How does a small protein get a grip on a surface made largely of hydrocarbon and sulfur? At this site, helices rich in leucine, valine, cysteine and glycine lie beside a few polar side chains, strands and loops. A binder has to cover the greasy parts without stranding polar groups away from water.

The target is dual specificity protein phosphatase 23-like isoform X2 from Daphnia carinata, possibly just one domain of it: MCSTTPKNFSWLEDGKIAALAFPDKREDLEFLANHGIRYLVTLTKELKPNTEEVPALIVVNICVDDYCTFTMEQVQQFIGICEKALEENQGVAVHCRAGIGRTGTLLACYLCLLVLTPQPVGTCLNS

We start from this 63-residue minibinder, which has no reliably predicted pose: NLKIYFDNMSPVELVEFFFELFEELQDKSEDEIKKALRELIPDEELFEEFFSKFIKVIKYVKQ

Computed backbone of the complex, before any changes:
């Protein structure tokens, strides 16, 4: 039974969005998939998690350099993933290789946008 | 309403605005954060939802 919780895993919105430290083993990826997470958003240049062993999990890379802010395209891509997951009643997990600061910033931005903009279920956030 | 105000901002502008807000407030006390967000978000339902999620993110980042 795969029951170990990935390092620093936390639901920020139950069943919808979570954050975690870098998932460095197969059990971490299996945990995400078994707990309703379909999308794993990575914020580093390298795709470290090998998801071929957990095909139910979709990895999306939104690479953000340490010296750069998010571009409009990156923000729209992330929001689009979250909207698609919400429409499918699936979760999103976000991780960052080096630390949780950039992960937290992106999650805060998403939570603010979710609260402050109208988002009917199944609607693309393209305002 | 804040909803109408933020509907006039592009997604990048919103992210940069909330990123700056997050960086400014993350080291303040929960009461100071509540006061600042109350002034920014006068609608009670939006404020309570936003404040709750904002505090969750801060606590996650700081652990």

Every structure and effect here comes from prediction, and no binding has been measured.

We begin with p.Leu46Ile, in the binder's third helix, and computed binding is essentially unchanged. The branched isomer only grazes the target's Val115, apparently too little to matter, so we keep the starting design.

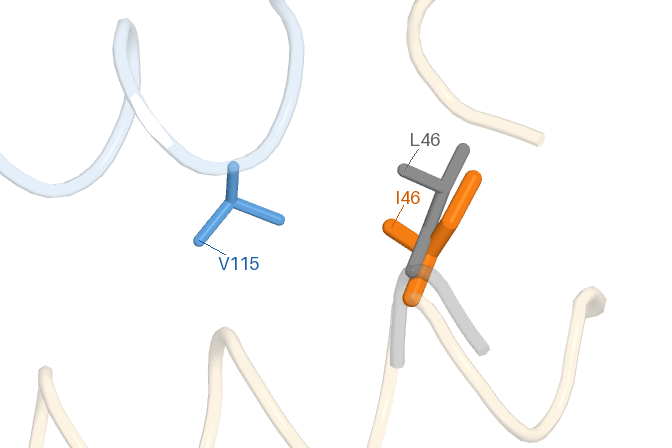
The p.Leu46Ile change beside target Val115, with the old side chain gray, the new one orange and target residues blue. Only one of the repeated predictions is pictured each time, with dashes for its possible hydrogen bonds; only those that persist from model to model count as bonds in the text.

The next trial combines p.Phe6Trp in a loop with p.Lys53Leu and p.Val61Tyr in the third helix. Computed binding goes down. With no dependable pose before or after, contacts cannot explain why, and we drop all three.

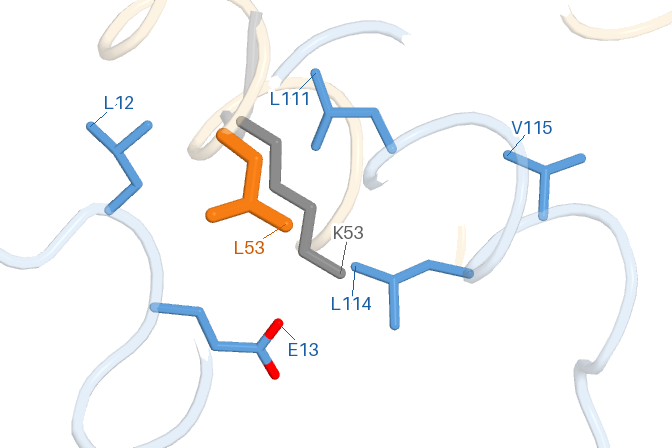
The p.Lys53Leu change near target Glu13, Leu111 and Val115.

With p.Pro11Arg, in the first helix, computed binding goes up. A defined pose appears, in which the arginine hydrogen-bonds to the target's Gln76 and lies against its Glu83, forming a salt bridge. Proline can make neither bond, so these polar partners plausibly fix the binder's position. This becomes the best design so far.

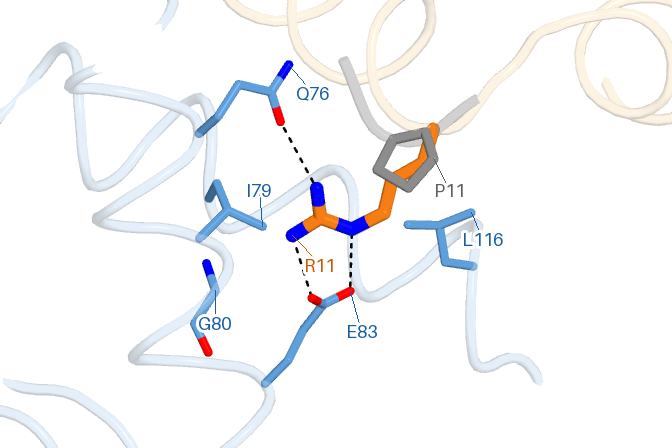
The p.Pro11Arg change near target Gln76 and Glu83, with the old binder laid onto the new pose.

Next door, p.Val12Tyr leaves computed binding about level. Like valine, tyrosine rests against the target's Gln76 and keeps a backbone hydrogen bond to it. The ring also reaches target Met72, to no evident benefit, and valine stays.

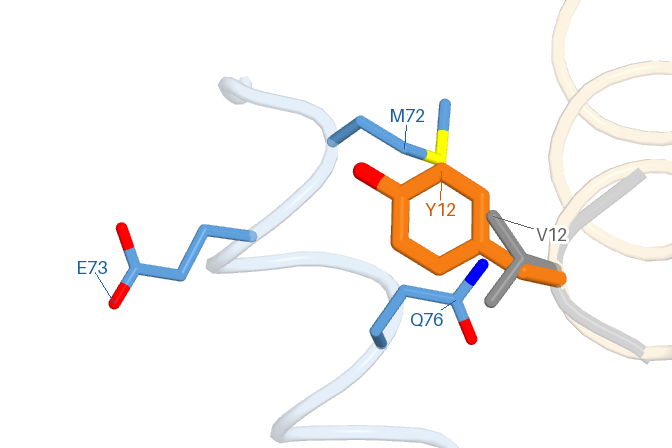
The p.Val12Tyr change with target Met72, Glu73 and Gln76.

Now take p.Ile4Leu, p.Phe18Tyr and p.Phe50Lys together: computed binding goes down. Binder position 4, in a loop, makes no lasting contact either way. In the first helix, Tyr18 keeps target Cys112 but trades Val115 for Leu116. In the third, Lys50 gives up target Leu111, touches Leu114 and Val115, and hydrogen-bonds to the Leu114 backbone. The pose shifts, loosening the binder's hold on Gln76 and Gly104. A charge among greasy residues is a reasonable suspect, but it is not tested alone, and the set is discarded.

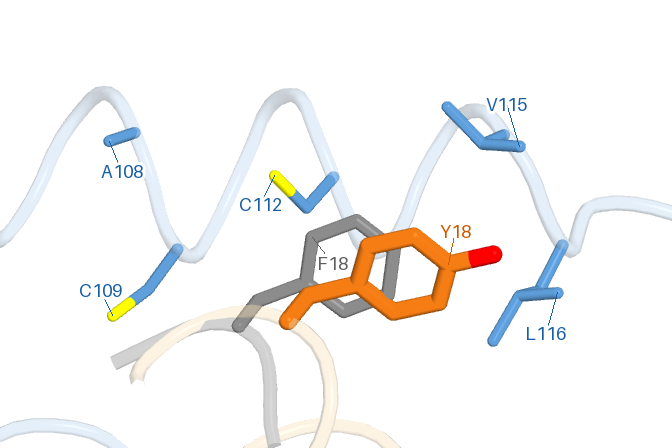
The p.Phe18Tyr change near target Cys112, Val115 and Leu116.

The change p.Phe22Leu, in the first helix, sends computed binding sharply down. The phenylalanine lies over the target's Gly104, Thr105 and Ala108, and with leucine there is no longer a credible pose. Such small residues leave a shallow stretch of helix that probably needs a broad, flat ring to cover it. We retain Phe22.

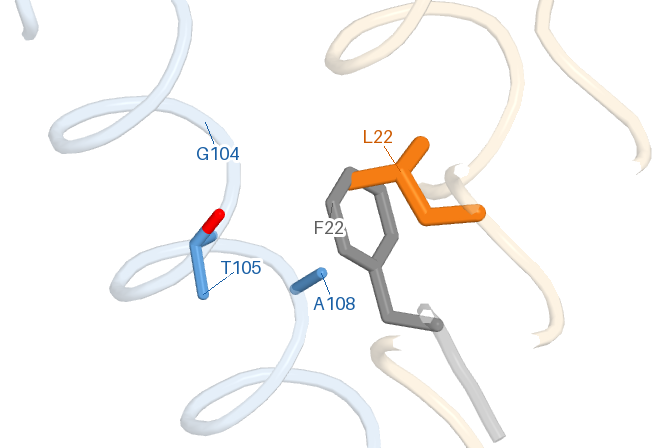
The p.Phe22Leu change facing target Gly104, Thr105 and Ala108.

When p.Asn1Gln, p.Phe22Met and p.Phe50Trp come together, computed binding goes far down. Again the pose dissolves. Binder Asn1 has no stable contact to lose, but Phe22 covers that shallow stretch and Phe50 meets target Leu111 and Leu114. Losing the ring at 22 would fit the previous trial, though the bulky tryptophan may contribute too. None is kept.

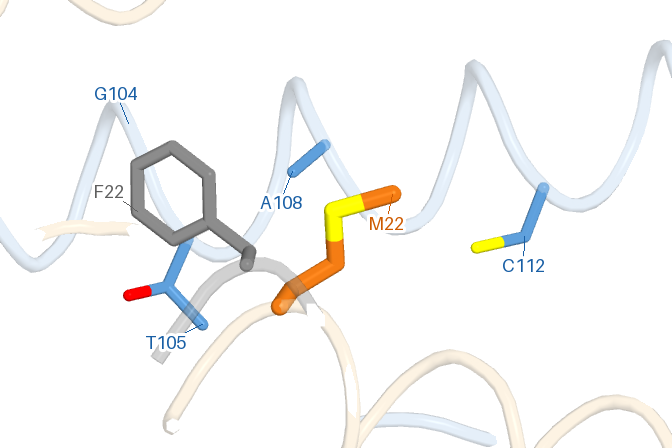
The p.Phe22Met change near target Gly104, Thr105 and Ala108.

Adding a hydroxyl in the third helix, p.Phe54Tyr, barely moves computed binding. The ring switches from target Leu111 to Ala108, while binder Phe22 exchanges Gly104 for Cys109. It looks like an even trade, and we stay with phenylalanine.

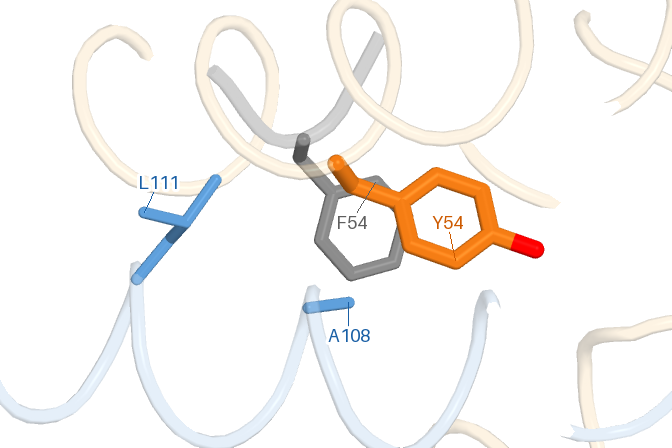
The p.Phe54Tyr change beside target Ala108 and Leu111.

Computed binding also holds steady with p.Phe18Val. The smaller side chain keeps target Cys112 and loses Val115. Binder Leu14 now reaches both, and Val15 reaches Cys112, perhaps compensating, although the salt bridge from binder Lys53 to target Glu13 disappears. Phe18 remains.

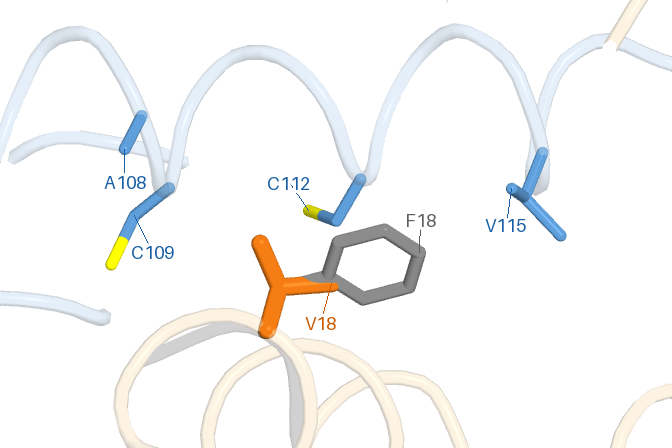
The p.Phe18Val change near target Cys112 and Val115.

With p.Phe50Ile, computed binding goes up by a large margin. Where the ring meets target Leu111 and Leu114, isoleucine settles against Cys112 and Val115. Binder Phe6 and Leu46 both gain contact with target Leu116, while Tyr60 gives up some contact with Asn8. A compact, branched hydrocarbon seems to let the binder seat better along this greasy helix. The best design so far now carries Arg11 and Ile50.

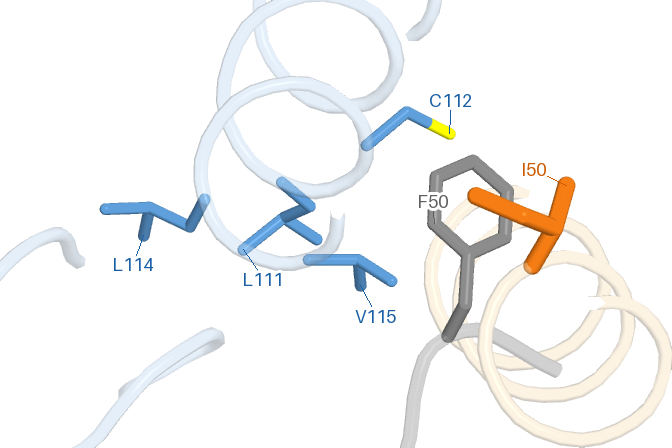
The p.Phe50Ile change among target Leu111, Cys112, Leu114 and Val115.

Near the end of the third helix, p.Tyr60His takes computed binding steeply down. Tyrosine hydrogen-bonds to the target backbone at Asn8 and Leu20 and nestles against Ser10, Ala19 and Cys96. Histidine keeps the Asn8 bond and the Ala19 contact and bonds to Ser10, but loses Leu20 and Cys96. It is probably too short to span the site, and new links from binder Gln26 and Asp27 to target Arg102 do not make up the loss. Tyrosine stays.

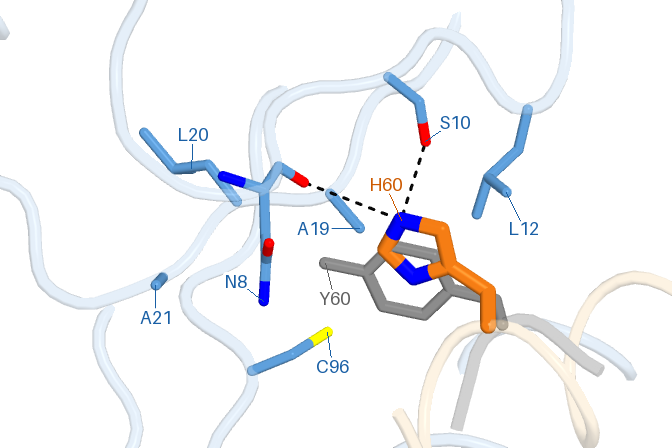
The p.Tyr60His change among target Asn8, Ser10, Ala19, Leu20 and Cys96.

Removing a charge with p.Glu49Gln makes little difference to computed binding. Both side chains lean from the third helix onto target Val115, suggesting that their shared carbon stem matters more than the tip. We leave it aside.

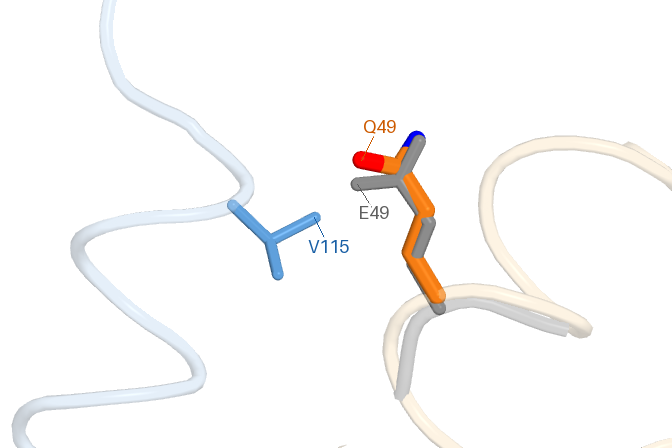
The p.Glu49Gln change beside target Val115.

Then p.Leu14Met, in the first helix, joins p.Leu46Ile and p.Glu49Gln, and computed binding goes up. Each position keeps its target partners: Leu113 and Leu116 for 14, Leu116 for 46, and Val115 for 49, so the contacts do not explain the gain. Flexible methionine may fit better between the leucines, but it is never tried alone, and the earlier neutral result for Ile46 comes from a different design. All three enter the best design so far.

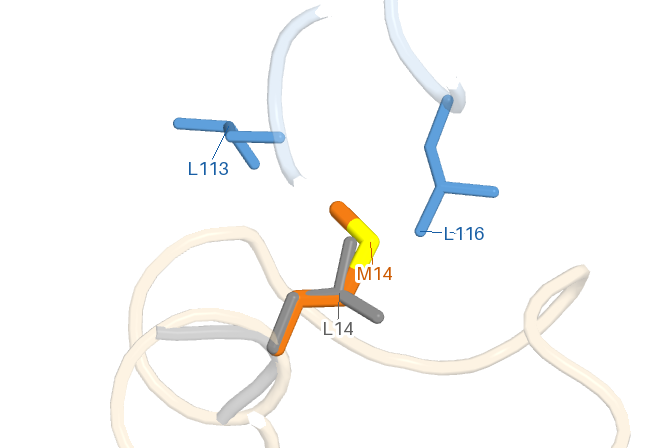
The p.Leu14Met change with target Leu113 and Leu116.

For p.Val12Thr, computed binding goes down. Valine's backbone hydrogen bond to target Gln76 is lost, and threonine merely brushes that residue, although binder Arg11 gains target Ile79 and binder Glu23 pairs with Arg102. Since tyrosine is tolerated here, the likely problem is too little nonpolar surface against Gln76. We keep valine.

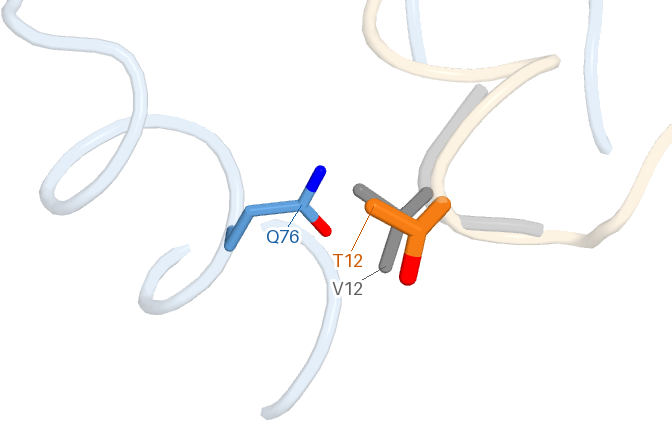
The p.Val12Thr change beside target Gln76.

After p.Phe19Val, in the first helix, computed binding stays about the same. Valine loses target Met72 but still reaches Val75, Thr105 and Cys109, with modest gains and losses elsewhere. This ring appears more dispensable than the one at 22, but replacing it brings no advantage, so it stays.

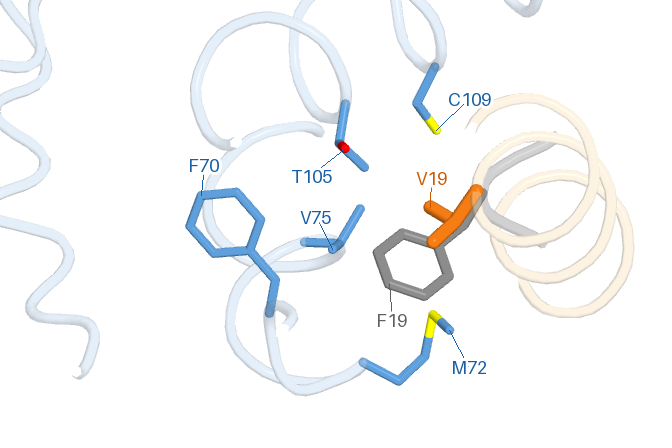
The p.Phe19Val change facing target Met72, Val75, Thr105 and Cys109.

The change p.Val61Glu leaves computed binding roughly where it is. Valine skims the target's Ile100, Gly101 and Gly104, whereas glutamate touches Gly104 and hydrogen-bonds to its backbone. Binder Glu23 also pairs with target Arg102. The cost of taking charges out of water may cancel these gains, and the change is not adopted.

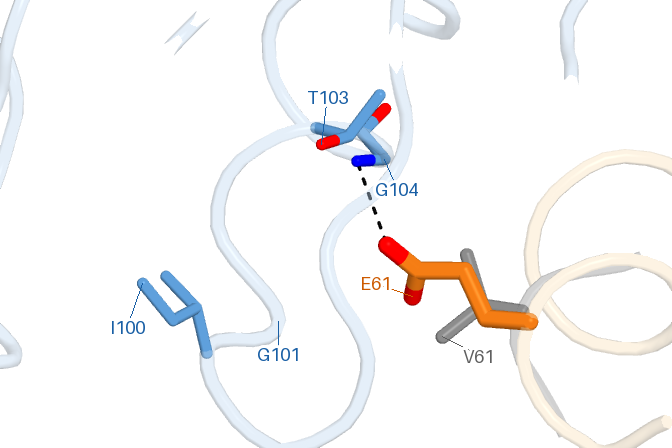
The p.Val61Glu change near target Ile100, Gly101 and Gly104.

The best design overall therefore carries p.Pro11Arg, p.Leu14Met, p.Leu46Ile, p.Glu49Gln and p.Phe50Ile. Its computed binding is far above that of the start, and its interface is confidently predicted: NLKIYFDNMSRVEMVEFFFELFEELQDKSEDEIKKALRELIPDEEIFEQIFSKFIKVIKYVKQ

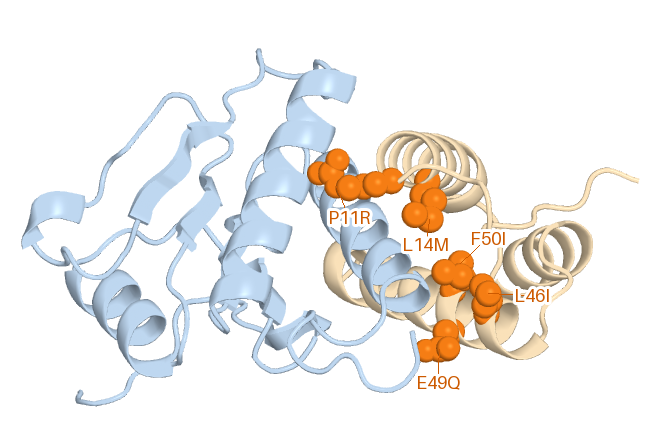
The final complex, with the target pale blue, the binder pale orange and side chains that differ from the start as orange spheres.

So what does this target want? The predictions favor a binder whose first and third helices lay nonpolar side chains along the target helix from Gly104 to Leu116. They favor phenylalanine at binder position 22 over the small residues, compact isoleucine at 50 against Cys112 and Val115, and greasy side chains at 14 and 46 around Leu116. Polar anchors flank this core: binder Arg11 engages target Gln76 and Glu83, while binder Tyr60 reaches the target backbone at Asn8 and Leu20. Binder position 12 does well with valine or tyrosine against Gln76, and 18, 19, 49, 54 and 61 show some latitude.

The predictions argue against giving up the ring at 22, shortening Tyr60 to histidine or putting threonine at 12. Lysine and tryptophan at 50 are also suspect, though each is seen only alongside other changes.